Nanobody variants against the ferredoxin reductase subunit MsmD

The starting design is a 123-residue nanobody that sits against its target mainly through CDR3, with help from CDR1, CDR2 and the framework. The target is MsmD, the putative methanesulfonate monooxygenase ferredoxin reductase subunit of Methylosulfonomonas methylovora. All structures and binding effects here are computed, not measured.

Target sequence: MTSLARADDLAAAPLARENCAVSVETKSGVFGFDCAPGETLLYAGLRHGLTLPHECATGTCGTCRARVMTGEVDVAWEEAPGAARFKRDKGDVLLCQTRAVGDCVLRVPAEVAAKPARHQIPAYRTGLMENIRRLTGDVISFEVALSAPMDFDAGQFVVVEAPGLEGARAYSMVNFTRSADRIELVVKRKPSGGFGDWLFGATAEGAKVKVFGPLGRATFHADEHKNLLMIAGGSGIAGMMSILASAAEADHFRTRKGYLFFGVRTLADGFYLQEFAQRVVEAQGNLEVTLALSHEDPAGADHPDHPGVKLASGMVHEVAGRAMAGRYDDLIAYVAGPPPMVDGALRTLITQGGLSPSAIRYDKFG

Starting design: QVQLQESGGGLVQAGGSLRLSCTTSGFEFSKLAFSWFRQAPGEEREFVGAISYSGGSTGYRDSVKGRFTISRDNAKNTFYLQMNSLKTEDTAVYYCAASYYDYQWLPREYEYWGQGTQVTVSS

Co-folded model of the target and the binder:
Amino acid sequence: MTSLARADDLAAAPLARENCAVSVETKSGVFGFDCAPGETLLYAGLRHGLTLPHECATGTCGTCRARVMTGEVDVAWEEAPGAARFKRDKGDVLLCQTRAVGDCVLRVPAEVAAKPARHQIPAYRTGLMENIRRLTGDVISFEVALSAPMDFDAGQFVVVEAPGLEGARAYSMVNFTRSADRIELVVKRKPSGGFGDWLFGATAEGAKVKVFGPLGRATFHADEHKNLLMIAGGSGIAGMMSILASAAEADHFRTRKGYLFFGVRTLADGFYLQEFAQRVVEAQGNLEVTLALSHEDPAGADHPDHPGVKLASGMVHEVAGRAMAGRYDDLIAYVAGPPPMVDGALRTLITQGGLSPSAIRYDKFG
Amino acid sequence: QVQLQESGGGLVQAGGSLRLSCTTSGFEFSKLAFSWFRQAPGEEREFVGAISYSGGSTGYRDSVKGRFTISRDNAKNTFYLQMNSLKTEDTAVYYCAASYYDYQWLPREYEYWGQGTQVTVSS
Repeated sequence: MTSLARADDLAAAPLARENCAVSVETKSGVFGFDCAPGETLLYAGLRHGLTLPHECATGTCGTCRARVMTGEVDVAWEEAPGAARFKRDKGDVLLCQTRAVGDCVLRVPAEVAAKPARHQIPAYRTGLMENIRRLTGDVISFEVALSAPMDFDAGQFVVVEAPGLEGARAYSMVNFTRSADRIELVVKRKPSGGFGDWLFGATAEGAKVKVFGPLGRATFHADEHKNLLMIAGGSGIAGMMSILASAAEADHFRTRKGYLFFGVRTLADGFYLQEFAQRVVEAQGNLEVTLALSHEDPAGADHPDHPGVKLASGMVHEVAGRAMAGRYDDLIAYVAGPPPMVDGALRTLITQGGLSPSAIRYDKFG
Repeated sequence: QVQLQESGGGLVQAGGSLRLSCTTSGFEFSKLAFSWFRQAPGEEREFVGAISYSGGSTGYRDSVKGRFTISRDNAKNTFYLQMNSLKTEDTAVYYCAASYYDYQWLPREYEYWGQGTQVTVSS
């Protein structure tokens, strides 16, 4: 699990008591940064403007793999899913689960840049939980009023740590605005999910949380002038809302087409449908939105209460593949959701759609 | 360090067959998932096909499905691409790529790459 805690919260462990100098050997050069006591190596590098590889930033995906070349580190979550096949005797670690004990040298087998153009540098903030609302029986939206404004690109996420709950959780921003004083997030409650249970409890409104971000590389930029394909499952729909808001601000759909596929189990599990229907109207025929129902066959092709929203039966990646045949021209695809859904969508886009790698942007959440 | 080496490329007439091989150095072959990518001049590397680390799952680009077959032989530390019914549009440099993770479809998701082997299909 990833912690946003400072050194004082971790004083019982044999952790560093002062900043450690970290050197990272990458495919594009060697970079240095300071890592604060108790801080994960990933977040320290990211807040110094390095584009270290990551997707989930919370231990699930394995993308932040590195090798410790010299120096001693402390691995907070030995059993993290992203570390399942590591060569542990060779010093392999997840940067998001690892803290420095002293000065160290790491090897990251990836291209890394320092403060490249269009890069939003993550920072630590605190925030206040506000405007907690149920969207469905198991989906809650909420806002976080930030301690300092945050610039982010549409499609980015933050990690949030609630008081009394171990570990940070990743959530994509639903909103889009520049220099944001607040962010809107959405959570689907899971069995035994501590953050979801806390949100459904009486004490979350007004609570102080820790926030780190913005994070994520699956971003929308209207000046690329591309048609859009958006495929989402679960909380991954949040980033698509942000992309739609950014596209609307840029009047993107006046000249470009958009296709959004949102996977849910049944019709009753859909949310944001009124917002989607409004975006379809605003786009004047250039945005299509489909709700893919994995556990229900719809009676008709249109949503009964939101006629601008289409319905289809099947897994979202299969629905998208069928609908998008022959329609991939001049397009960027954005994919976000649980790893199995993202993997299915990527397979469809690559094997059936023939999209170039540069045309595909995605986030896997565990 | 993991190193990959392709072999088996060459010139072949349309309708012909070639078998590409990718060998690895080291003890990690059985823990790796493998993929073939190809690159024609002026184009990005494109996915051809992949095989899971267990060998239980394969995937192919639709334009080669039914013509190309991917396999692995863990005893020989070798990963293969059998290419049948070759077409002129299959002409490219073919690259072997490896990752510790299954379900990797994009070049940036692979840590290890071979140097490539040229396949040229003449009409």

Numbering is sequential along each chain and follows no antibody scheme. Binder residues F47, W105, L106 and P107 lie against a target helix carrying L346, R347, I350 and T351, and the loop and strand that follow it. Binder residues E28, Y53, Y100 and E111 meet a basic region that includes target R65, R85 and K87.

What does Y101M do in CDR3? The binder's tyrosine rests on target G62 and hydrogen-bonds to the backbone of target G82. Predicted affinity stays about level, so the starting design is kept. Methionine lies against target R85 instead, and contacts shift elsewhere: binder Y53 leaves R85, while binder R108 gains a salt bridge with target E55. These gains and losses may cancel.

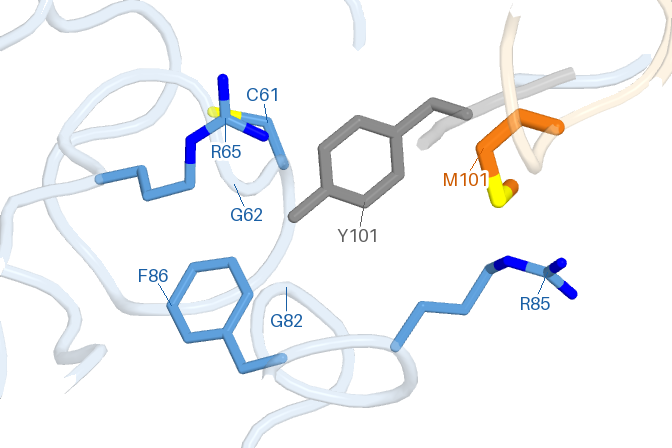
Y101M near target G62, G82 and R85, with the old side chain gray, the new one orange and target residues blue. These views use one predicted model apiece and draw its polar contacts as dashes; a bond that most other predictions lack is treated as absent in the text.

How does E109Q, which swaps a CDR3 acid for its amide, affect the design? The glutamate leans on Y362, in a target strand, and hydrogen-bonds to it. Predicted affinity rises sharply, making this variant the best design so far. Glutamine keeps the hydrogen bond, and binder W105 gains a bond to the backbone of target D343 and a contact with target T351. A neutral amide probably costs less to take out of water than a charged carboxylate.

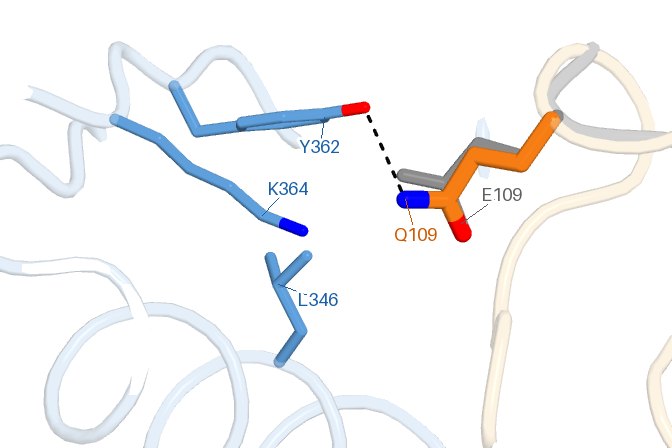
E109Q beside target L346, Y362 and K364.

Does K31Q, in CDR1, make a difference? The lysine only grazes target R85. There is little change in predicted affinity, and the mutation is not kept. The glutamine hydrogen-bonds to target K87 and, through its backbone, to R85, but binder E111 loses its salt bridge with target R65. That loss may offset the new bonds.

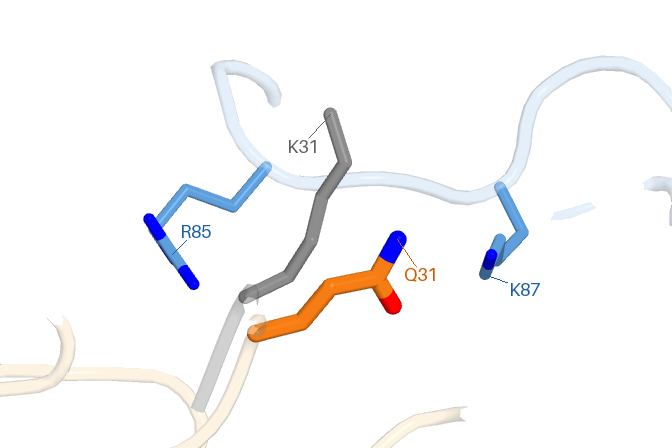
K31Q with target R85 and K87.

What follows from D102T? This CDR3 aspartate forms a salt bridge with target R85. Predicted affinity falls, so aspartate stays. Threonine still hydrogen-bonds to R85 but cannot pair with its charge, which is a likely cause of the decline. Among other shifts, binder Y53 loses contact with R85 and binder Y100 with target R65.

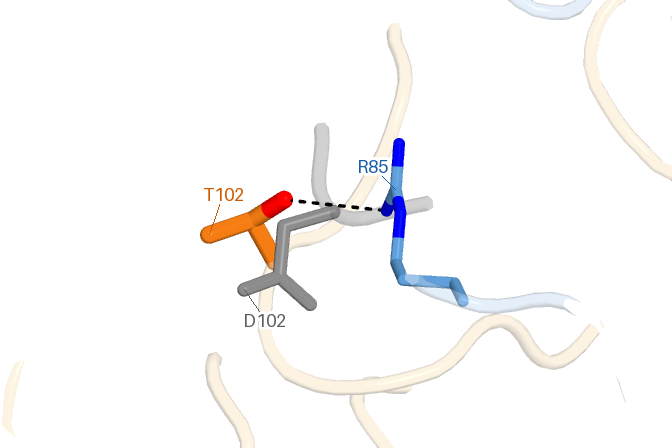
D102T next to target R85.

How does the interface respond to W105E? The CDR3 tryptophan covers L346, R347, I350 and T351 on the target helix and hydrogen-bonds to the backbone of target D343. The result is a large fall in predicted affinity, and the variant is set aside. The binder can no longer be placed reliably, so its new contacts are unknown. A smaller, charged side chain presumably cannot replace a broad ring on this partly hydrophobic surface, even with an arginine nearby.

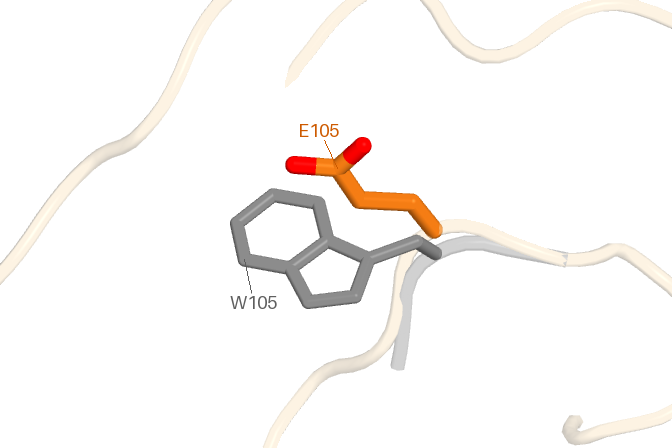
W105E, with the old binder laid onto the new pose and no target residue close enough to draw.

What happens when Q109K gives binder position 109 a positive charge? The glutamine there hydrogen-bonds to target Y362. Predicted affinity falls steeply, and glutamine is retained. The modelled pose is too uncertain to show what lysine touches. Since glutamate and lysine both fare much worse than glutamine, the site appears to disfavor a charge of either sign.

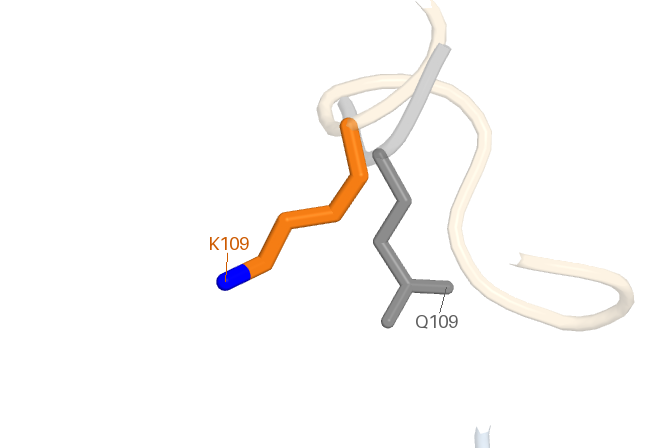
Q109K, with the old binder superimposed on the new pose and no target residue within drawing range.

What about K31E, a charge reversal in CDR1? The binder's lysine makes only glancing contact with R85, on a target loop that also carries K87. Predicted affinity rises, and K31E joins E109Q in the best design so far. The glutamate forms a salt bridge with K87 and a backbone hydrogen bond to R85. Binder E28 leaves K87, while binder L106 reaches target L346. Glutamine at position 31 bonds to the same partners without a clear benefit, which suggests that the negative charge is what helps.

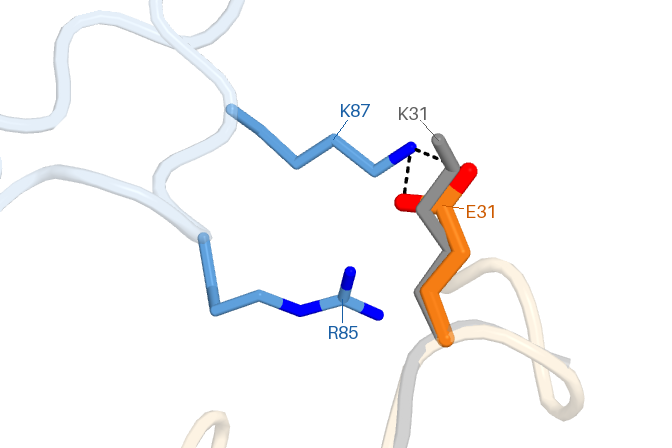
K31E alongside target R85 and K87.

What does P107Q bring to CDR3? The binder's proline rests against P357, in a target loop. Predicted affinity falls sharply, so proline is kept. No dependable pose emerges for the variant, leaving glutamine's contacts unknown. Proline restricts the backbone, so replacing it may loosen the turn that positions binder W105 and L106, as well as removing a nonpolar contact.

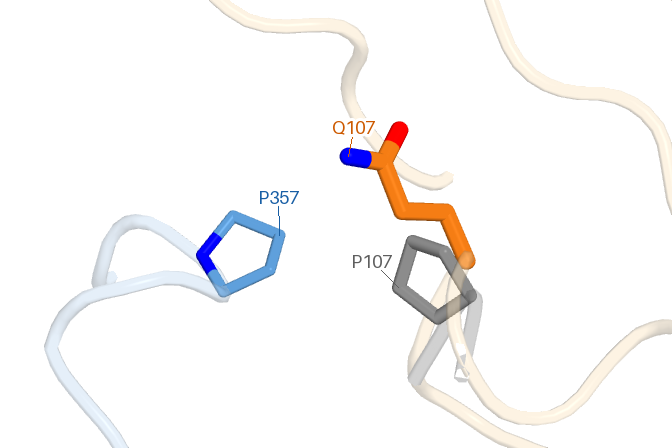
P107Q next to target P357.

How does Y101Q fare? The binder's tyrosine still sits on target G62 and bonds to the backbone of target G82. Predicted affinity falls slightly, so tyrosine remains. Glutamine keeps the G62 contact without the hydrogen bond, and binder L106 slips off target L346. Methionine also lacks that bond at no evident cost, so the small penalty may reflect glutamine's more polar side chain.

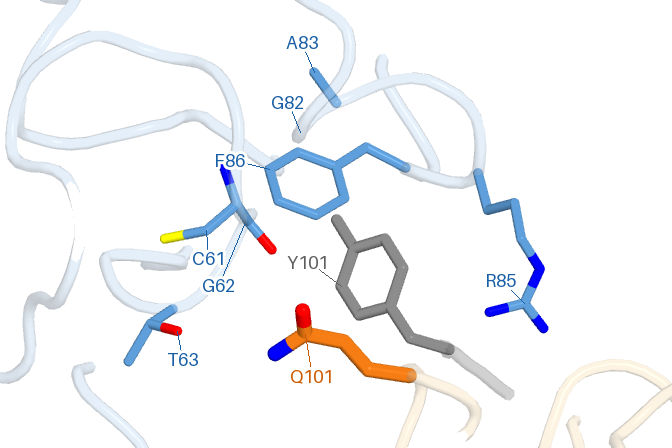
Y101Q among target residues including G62, G82 and R85.

What comes of adding a side chain in CDR2 with G59D? The glycine scarcely reaches R347 on the target helix. The variant shows a rise in predicted affinity, and K31E+G59D+E109Q becomes the best design so far. Aspartate lies against R347 and forms a salt bridge with it. This pairing probably outweighs any repulsion from binder K65, now also close to that arginine.

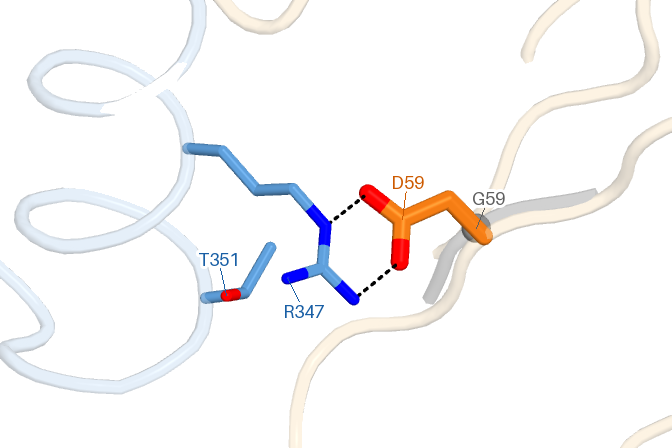
G59D with target R347 and T351.

Does L32H alter the picture? This CDR1 leucine has no lasting contact with the target. Predicted affinity rises, and the mutation is carried forward. Histidine merely brushes target R65 and R85, so its own contacts do not explain the gain. Binder Y100, however, now settles against target R85 and F86 and hydrogen-bonds to the R85 backbone. The histidine may act indirectly, by helping to position CDR3.

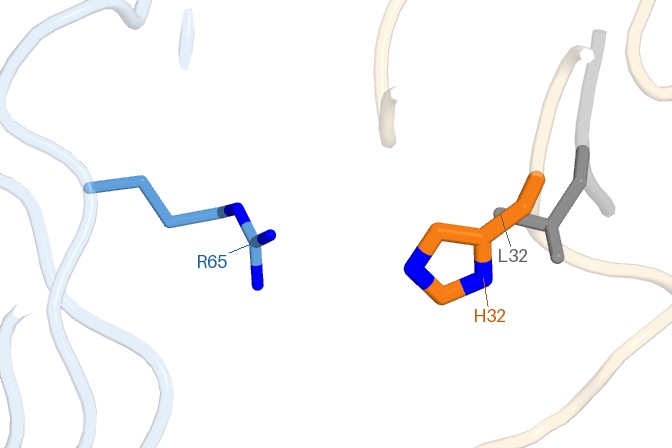
L32H near target R65.

How does a short, nonpolar side chain compare in Q109V? The binder's glutamine holds a hydrogen bond to target Y362. Predicted affinity falls a long way, and the mutation is dropped. Valine only skims target E55 and Y362. Binder R108 and Y101 also lose their bonds to the backbones of target I360 and G82, respectively. Being uncharged is apparently not enough at position 109, where glutamine's reach and hydrogen bonding seem to matter too.

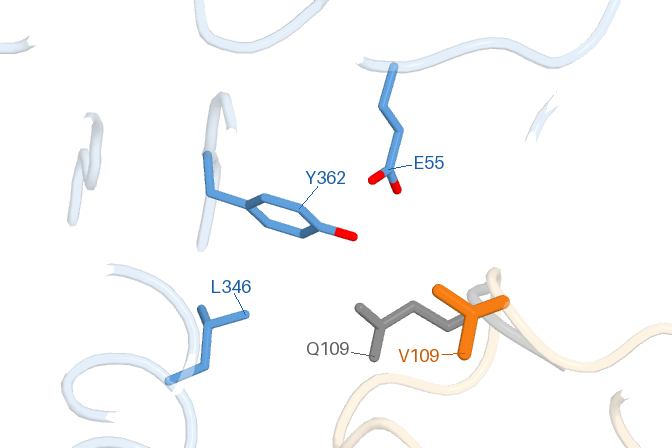
Q109V with target E55, L346 and Y362.

What is the effect of Y100K in CDR3? The tyrosine nestles against target R65, R85 and F86 and shares backbone hydrogen bonds with R85. A large fall in predicted affinity leaves the best design so far unchanged. Lysine touches R85, bringing like charges together, and lacks the tyrosine's other contacts. Binder E31 loses its bond to R85 and binder Y53 its contact there, although binder Y101 moves onto that arginine. Lost aromatic packing and charge repulsion probably both contribute.

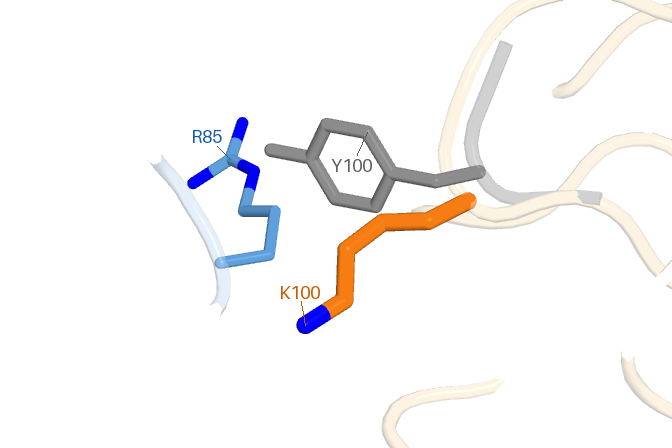
Y100K beside target R85, with the old binder laid onto the new pose.

Where does R108Q leave the design? This CDR3 arginine hydrogen-bonds to the backbones of target P357 and I360. Predicted affinity holds roughly steady, and the mutation is not adopted. Glutamine loses those bonds and makes only faint contact with target Y362. The contacts do not explain why this costs so little.

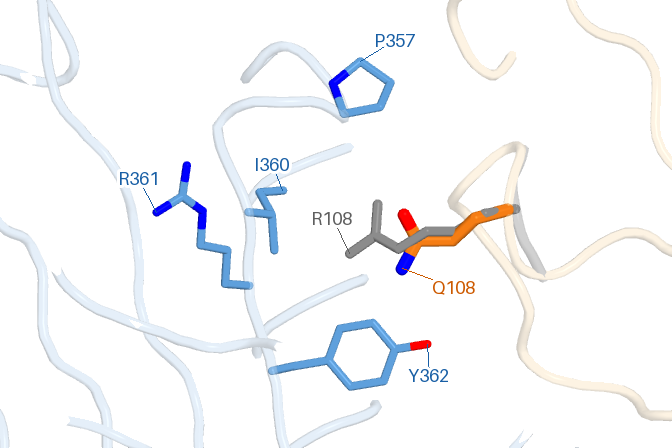
R108Q near target P357, I360, R361 and Y362.

The best design overall is K31E+L32H+G59D+E109Q. Its predicted affinity is far above that of the starting design, and its interface is modelled with confidence.

Final design: QVQLQESGGGLVQAGGSLRLSCTTSGFEFSEHAFSWFRQAPGEEREFVGAISYSGGSTDYRDSVKGRFTISRDNAKNTFYLQMNSLKTEDTAVYYCAASYYDYQWLPRQYEYWGQGTQVTVSS

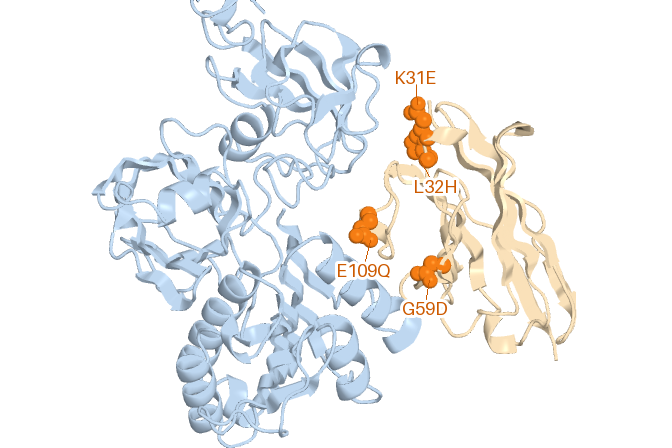
The whole final complex, with the target pale blue, the binder pale orange and the side chains of K31E+L32H+G59D+E109Q as orange spheres.

Against this target, the predictions favor a nonpolar core, with binder W105 spread over the target helix and binder P107 against target P357. Binder F47 and L106 add to that packing, though no variant tests them. Binder position 109 does best with glutamine, a neutral hydrogen-bonding partner for target Y362. The target's basic residues favor acids: binder E31 near K87 and K90, binder D59 at R347, and binder D102 near R85. Binder Y100 supplies an aromatic ring against target R65, R85 and F86, perhaps helped by binder H32.

Binder positions 101 and 108 are more forgiving, accepting methionine and glutamine, respectively. The predictions argue against a charged or short nonpolar side chain at binder position 109, against trading the rings at 100 and 105 for charged side chains, and against giving up the proline at 107.